Engineer: An arginine on a beta strand, meeting both a leucine and a phenylalanine from the binder, marks this site on a KH domain-containing protein from Gloeobacterales. The binder is a nanobody, numbered sequentially along its chain rather than by an antibody scheme.

The target is: MVVNPDSVRPDYRQLTIFLVKPLLDSPEQLVVSSETTLGGRRIRLRIAFDGEDKGRVFGRGGRTINAIRALVECAGRAAEQDVNLEVYE

The starting nanobody is: QVQLVESGGGLVQAEGSLRLSCLVSGDVSNILFMGWYRQAPGKQREFVARITAYDATKYADSVRGRFTISKDNSKKTLYLQMGSLQPEDTAVYYCRLVSFPDYWGQGTQVTVSS

Predicted structure:
């Protein structure tokens, strides 16, 4: 039996909500979902939000969303997980 | 394995009402949202309404106030209550489920006569 101590791994869904929600005019439309594969080593996140918030979430040249992606992926690497963030458009 | 089956379409007079259902069969987890789209002859498929996993709803401007999206998780069913129907609402209506991956139903015809 393998114990998976949630206390030492990030809640990537909540981290993503924390980072994205402040950028939104319609925060109630934010949804974040995840899929875990490869025995817990791969985490695939998908986010969706109101299309009118796309500019705020992406930022100029995609710089804001890329920074969010980097933070989430970095948190994943620290926990030895391969975390990937995809924006559903 | 996952299938979306729409029902409830048909022929209705203008100002009439219809309720569409979409039964989700199979196991689906981690849903972002479900929604309804429609395609009239000769036109591109267009958004009608969606409901997120957290019950937030959004509607196309053309249907706001006339259509209501809802879901019943225990029955694994998505609904679209359509009221005050007009001839321009005539289309094939498609159910969509967005997860990993996305799924589409086969569609149900709605025809509104004047």
């Amino acid at each position: 039996m393998v114990v998976n101590p949630d206390s030492v791994r990030p809640d990537y869904r909540q981290l993503t909500i924390f980072l994205v929600k402040p950028l939104l005019d319609s925060p109630e439309q934010l949804v974040v979902s995840s899929e875990t594969t490869l025995g817990g080593r791969r985490i695939r996140l998908r986010i969706a939000f109101d299309g009118e918030d796309k500019g705020r979430v992406f930022g100029r040249g995609g710089r804001t969303i890329n920074a969010i992606r980097a933070l989430v992926e970095c948190a994943g690497r620290a926990a030895e997980q391969d975390v990937n963030l995809e924006v559903y458009e | 394995q996952v299938q979306l089956v729409e029902s409830g379409g048909g022929l209705v007079q203008a100002e009439g009402s219809l309720r569409l259902s979409c039964l989700v069969s199979g196991d689906v987890s981690n849903i972002l949202f479900m929604g309804w789209y429609r395609q009239a002859p000769g036109k591109q498929r267009e958004f009608v309404a969606r409901i997120t996993a957290y019950d937030a709803t959004k509607y196309a401007d053309s249907v706001r106030g006339r259509f209501t999206i809802s879901k019943d998780n225990s029955k694994k069913t998505l609904y679209l209550q359509m009221g005050s129907l007009q001839p321009e609402d005539t289309a094939v209506y498609y159910c969509r489920l967005v997860s990993f991956p996305d799924y589409w139903g086969q569609g149900t015809q709605v025809t509104v006569s004047s």

Analyst: Every verdict on binding comes from a predicted interface score, and the structures too are computed rather than measured. CDR1 and CDR3 lie against the target's strands, where that arginine, R46, sits, while CDR2 reaches the target's helical residues R13 and Q29. Each mutant is built on and compared with the reference, the best design so far.

Engineer: What does N30D/L32M/R50Y do?

Analyst: It is far inferior by the score. In the reference, CDR1's N30 hydrogen-bonds to target S33 and S34, its neighbour L32 rests on the strands, and CDR2's R50 hydrogen-bonds to target Q29. The mutant has no reliable placement, and the three mutations cannot be separated here.

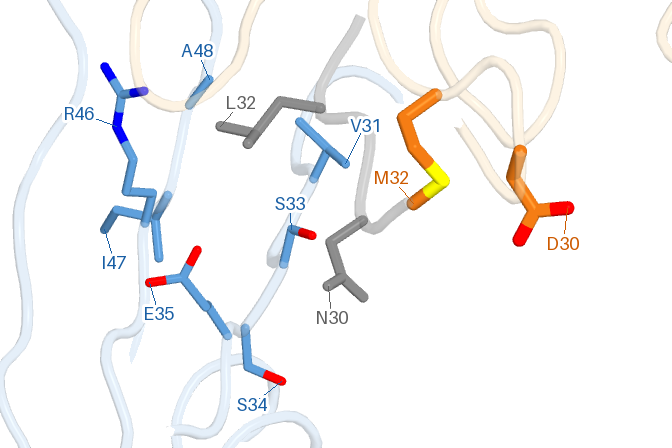
L32M and N30D are laid onto the earlier pose near target V31, S33, S34 and R46, with old side chains gray, new ones orange and target residues blue. These views use one predicted model apiece and draw its polar contacts as dashes; some don't hold up in repeat predictions, and the text doesn't count them.

Engineer: And Y54D, in CDR2?

Analyst: By the score, it is much inferior. The tyrosine hydrogen-bonds to target R13 and covers target V31. Aspartate could in principle pair with arginine, but probably lacks the reach and the ring's packing surface. No dependable pose emerges.

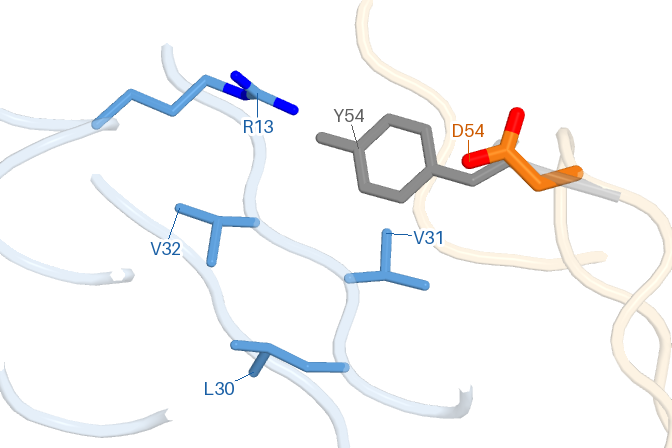
Y54D is shown with target R13 and V31.

Engineer: How does D102E in CDR3 fare?

Analyst: It is inferior by the score. The salt bridge to target R46 disappears, and the glutamate only grazes target Y88. New packing of binder L32 on target Y88 and binder T52 on target V31 does not compensate. With charge unchanged, the extra length seems to be the problem.

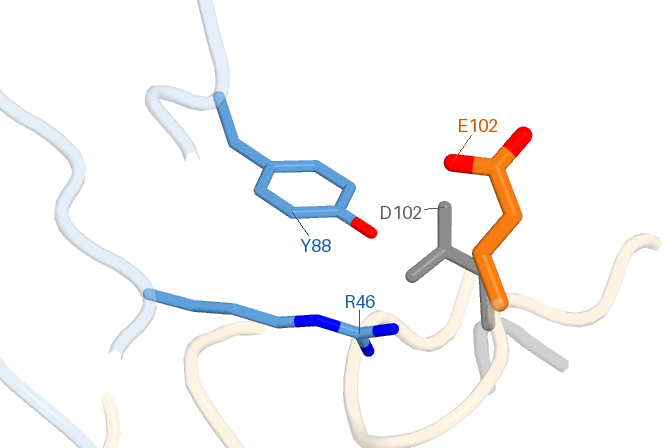
D102E appears beside target R46 and Y88.

Engineer: What about L32K?

Analyst: That mutant is far inferior by the score, with no trustworthy pose. The leucine nestles among target V31, S33, R46 and I47. Lysine would put a positive charge on a partly nonpolar patch beside an arginine, which is probably costly.

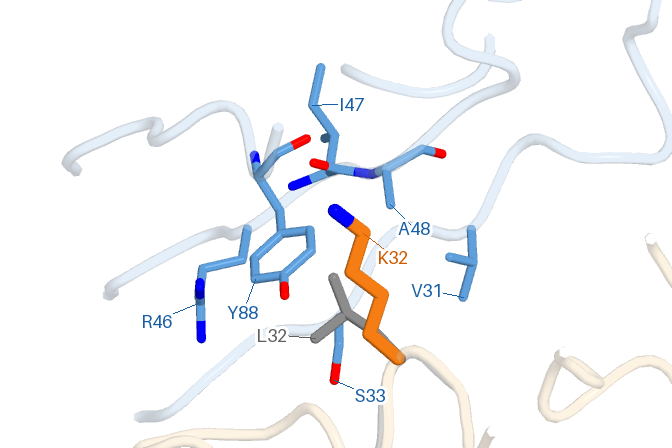
L32K is overlaid on the earlier pose, among target V31, S33, R46 and I47.

Engineer: And L32Y at the same position?

Analyst: Also far inferior by the score, and its placement is uncertain. Tyrosine is uncharged, so charge cannot explain both results. The patch around target V31 appears to prefer a compact, nonpolar side chain.

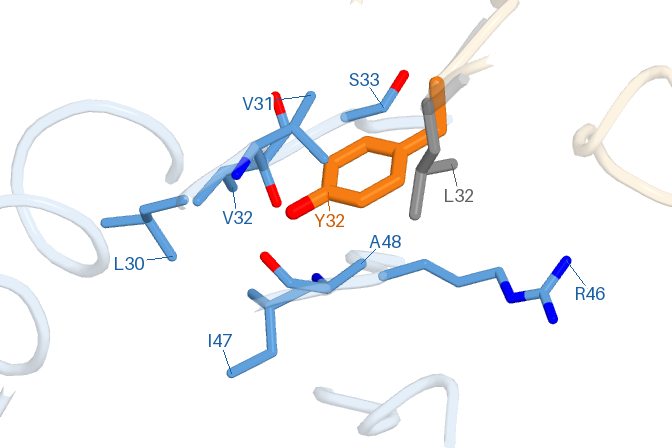
L32Y is overlaid on the earlier pose, near target V31, R46 and A48.

Engineer: What happens with S99W in CDR3?

Analyst: The score marks it as greatly inferior. The serine bonds to target R46 through its backbone, which tryptophan could also offer, yet no convincing complex forms in the model. The bulky ring may disturb how the loop sits.

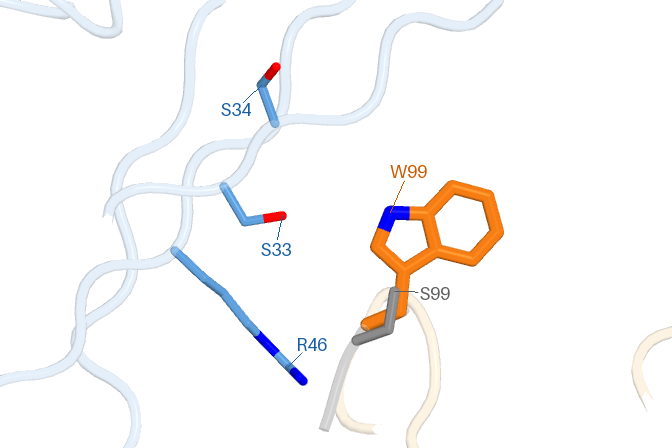
S99W is drawn with target S33, S34 and R46.

Engineer: And D55G in CDR2?

Analyst: It is about level by the score. Neither residue keeps a steady contact with the target, which fits that result. The starting design remains the reference.

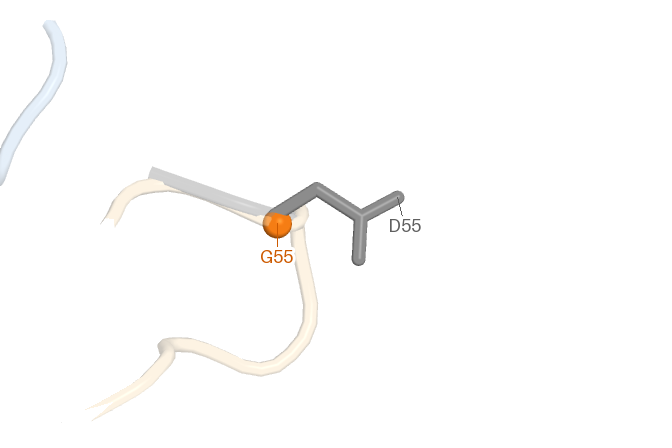
D55G is shown, with no target residue near enough to draw.

Engineer: How about S29T/N30D/A56R?

Analyst: Together they are far inferior by the score. In the reference, binder S29 has no lasting contact, N30 bonds to the target strand, and A56 lies against target Q29. The mutant cannot be placed reliably. N30D recurs here, but it is never isolated and so remains only a suspect.

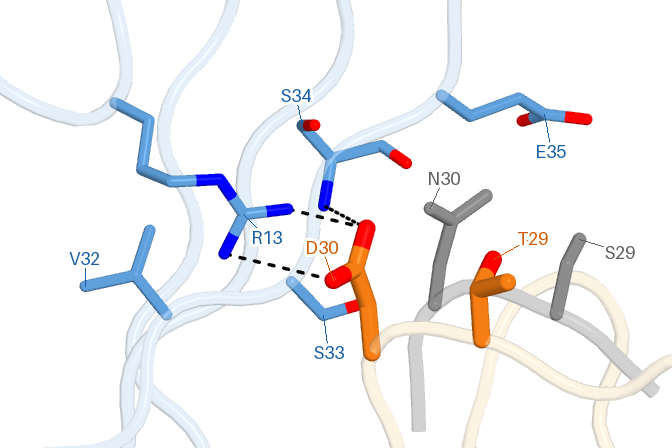
N30D and S29T appear with target R13, S33 and S34.

Engineer: What comes of A53S/A56V/P101D?

Analyst: The combination is inferior by the score. Binder position 53 still just brushes target V31, position 56 shifts from target Q29 to E28, and the new aspartate skims target R46. Binder F100 gains a backbone bond to that arginine but leaves target S33 and S34, and binder N30 loses its bond to S34. That loosening along the strand may explain the decline.

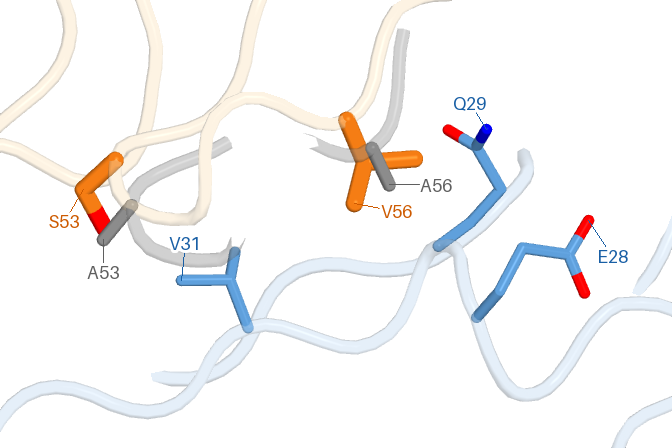
A56V and A53S are shown near target E28, Q29 and V31.

Engineer: And F100N in CDR3?

Analyst: It is far inferior by the score. The phenylalanine spreads across target S33, S34, E35, R44 and R46. A small polar amide presumably cannot cover that surface, and no credible pose results.

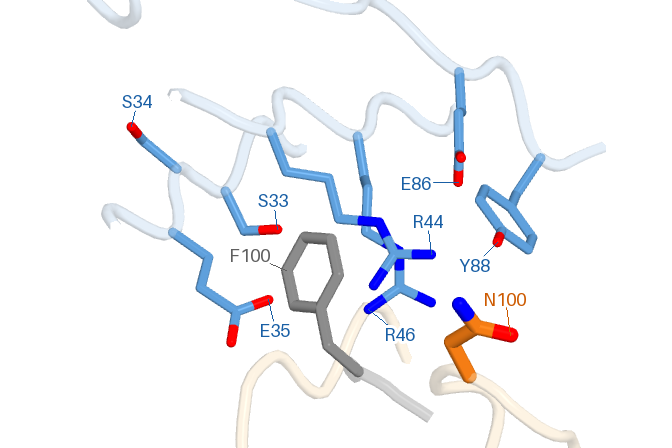
F100N is drawn among target S33, S34, E35, R44 and R46.

Engineer: What does R50L do?

Analyst: By the score it is much inferior, with no settled pose. Leucine cannot make the arginine's hydrogen bond to target Q29. Losing a positive charge near target D50 may matter too.

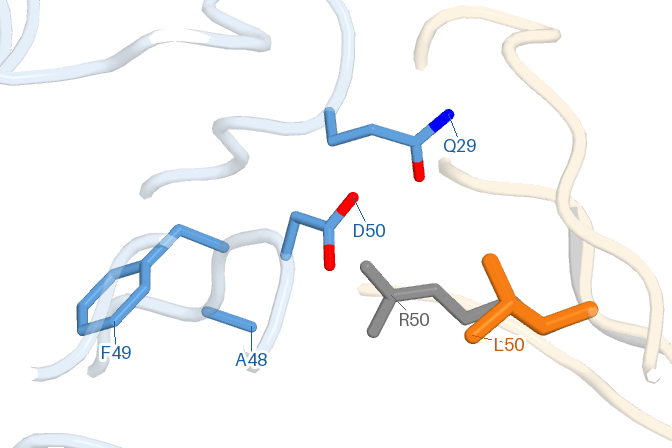
R50L is laid onto the earlier pose beside target Q29, F49 and D50.

Engineer: And S99Y?

Analyst: Inferior by the score, though less so than tryptophan. The backbone bond to target R46 survives, but binder F100 comes away from target S33 and S34. Both mutants suggest that a large ring at 99 interferes with seating the loop.

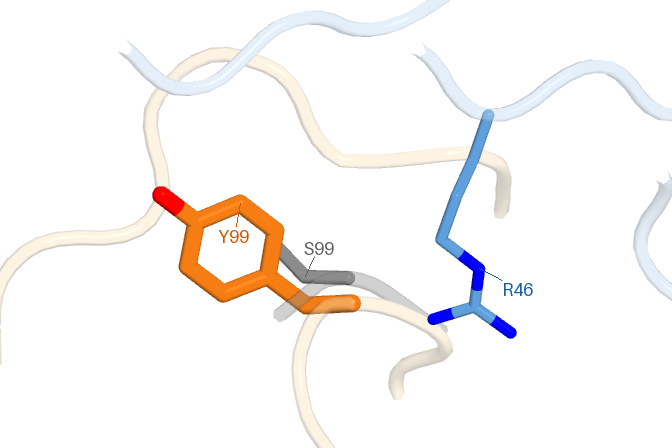
S99Y appears next to target R46.

Engineer: How does F100Y compare?

Analyst: It is far inferior by the score. Only a hydroxyl is added, yet the nanobody no longer has a dependable placement. Taken with the asparagine result, this suggests that the surface around target E35, R44 and R46 favors a wholly nonpolar ring.

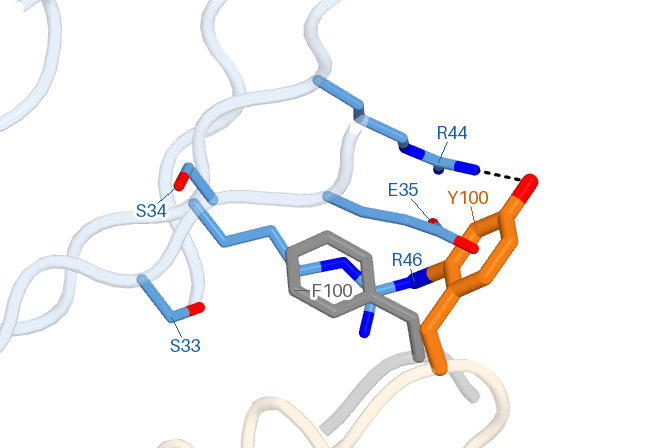
F100Y is shown against target E35, R44 and R46.

Engineer: What about T52N in CDR2?

Analyst: This mutant is superior by the score and becomes the reference. Threonine only brushes target Q29, whereas asparagine hydrogen-bonds to the backbone of target E28. Its amide extends farther, which probably brings that helix within reach.

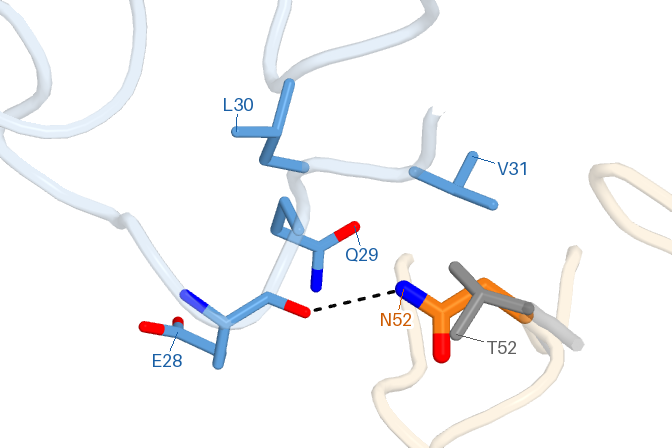
T52N is drawn with target E28, Q29 and V31.

Engineer: With that in place, what does A53P/D55G/P101D do?

Analyst: It is superior by the score, and all three mutations carry forward. The proline and binder N52 now rest on target V31, while positions 55 and 101 make no steady contact. Binder L32 trades target S33 and I47 for A48 and Y88, and binder F33 leaves target A48. Proline may add packing and stiffen CDR2, but no mutant isolates its contribution.

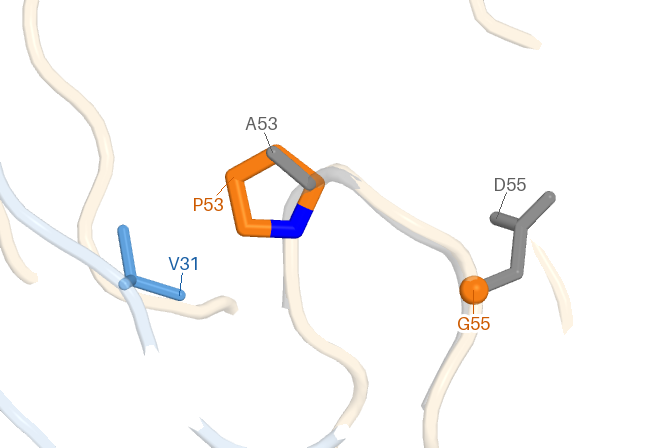
A53P and D55G appear with target V31.

Engineer: And L32F/R50L/A56G?

Analyst: The score puts it far inferior, and it has no reliable pose. In the reference, binder L32 fits among target V31, R46, A48 and Y88, binder A56 meets target E28 and Q29, and binder R50 makes only glancing contacts. The earlier R50L and L32Y results suggest more than one possible cause.

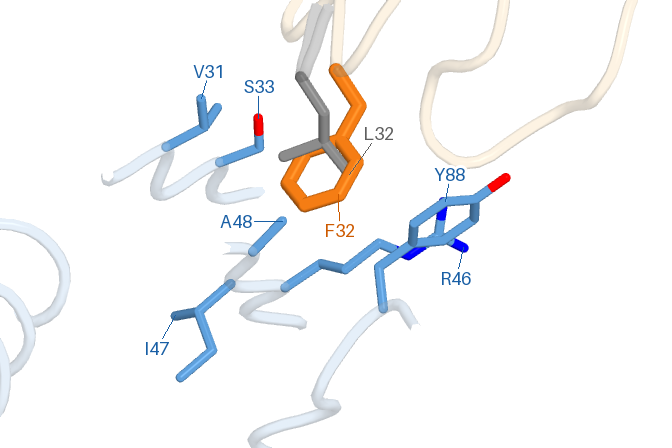
L32F is shown among target V31, R46, A48 and Y88.

Engineer: What happens with N30Y?

Analyst: It is inferior by the score. The backbone bond to target S33 persists, but packing against target S34 and E35 replaces the hydrogen bond to the S34 backbone. Binder A56 also loses target Q29. A well-placed polar bond seems worth more here than added surface.

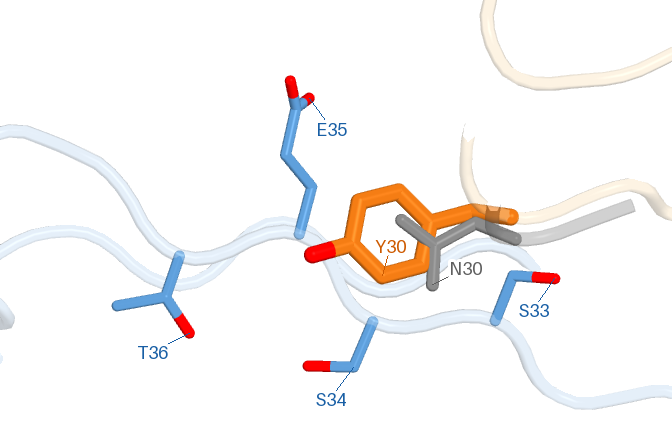
N30Y is drawn beside target S33, S34 and E35.

Engineer: And F33W/S99E/F100V?

Analyst: That is far inferior by the score. The tryptophan meets target E89 in place of Y88, the glutamate lacks the backbone bond to target R46, and the valine only skims the strands. Binder R96 and V98 lose target Y88, and binder N30 loses its bond to target S33. The disruption is broad and cannot be assigned to one mutation.

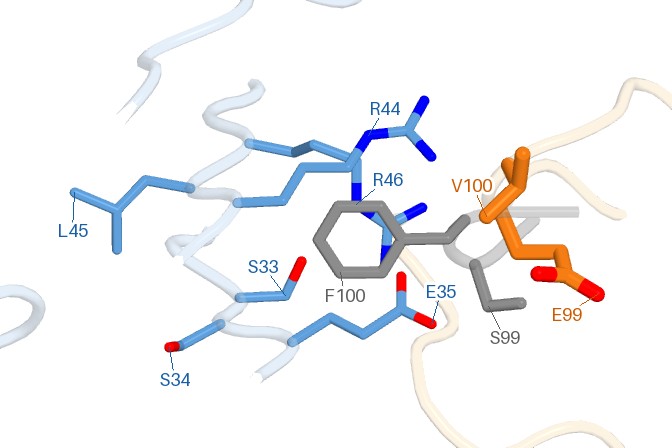
F100V and S99E appear with target E35, R44 and R46.

Engineer: Which design is best overall?

Analyst: The one carrying T52N/A53P/D55G/P101D. It is far superior to the start by the score, with a moderately confident predicted interface.

Its sequence is: QVQLVESGGGLVQAEGSLRLSCLVSGDVSNILFMGWYRQAPGKQREFVARINPYGATKYADSVRGRFTISKDNSKKTLYLQMGSLQPEDTAVYYCRLVSFDDYWGQGTQVTVSS

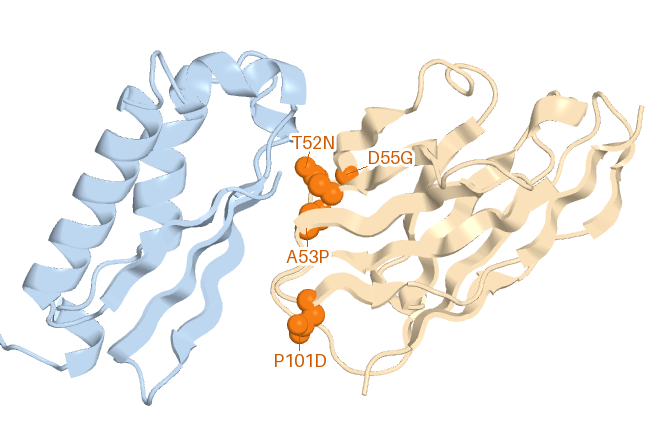
The whole final complex shows the target in pale blue, the binder in pale orange and side chains that differ from the start as orange spheres.

Engineer: So what does this target want from a binder?

Analyst: The predictions favor closely fitted nonpolar side chains on its strands: leucine at binder position 32 and phenylalanine at 100, both against target R46. Beside them they favor asparagine at 30, bonding to target S33 and S34, and a small residue at 99 whose backbone meets R46.

In CDR2, they favor N52 for its bond to the target E28 backbone and Y54 for its bond to target R13, with both joining binder P53 around target V31. Binder T57 bonds to target Q29 and binder K58 pairs with target D50, while binder F33, R96 and V98 engage target Y88, though none of these is tested alone.

The predictions argue against charge or rings at binder position 32, polar groups at 100, bulky rings at 30 or 99, aspartate at 54 and leucine in place of R50. Even conservative mutations such as F100Y can carry a large predicted cost.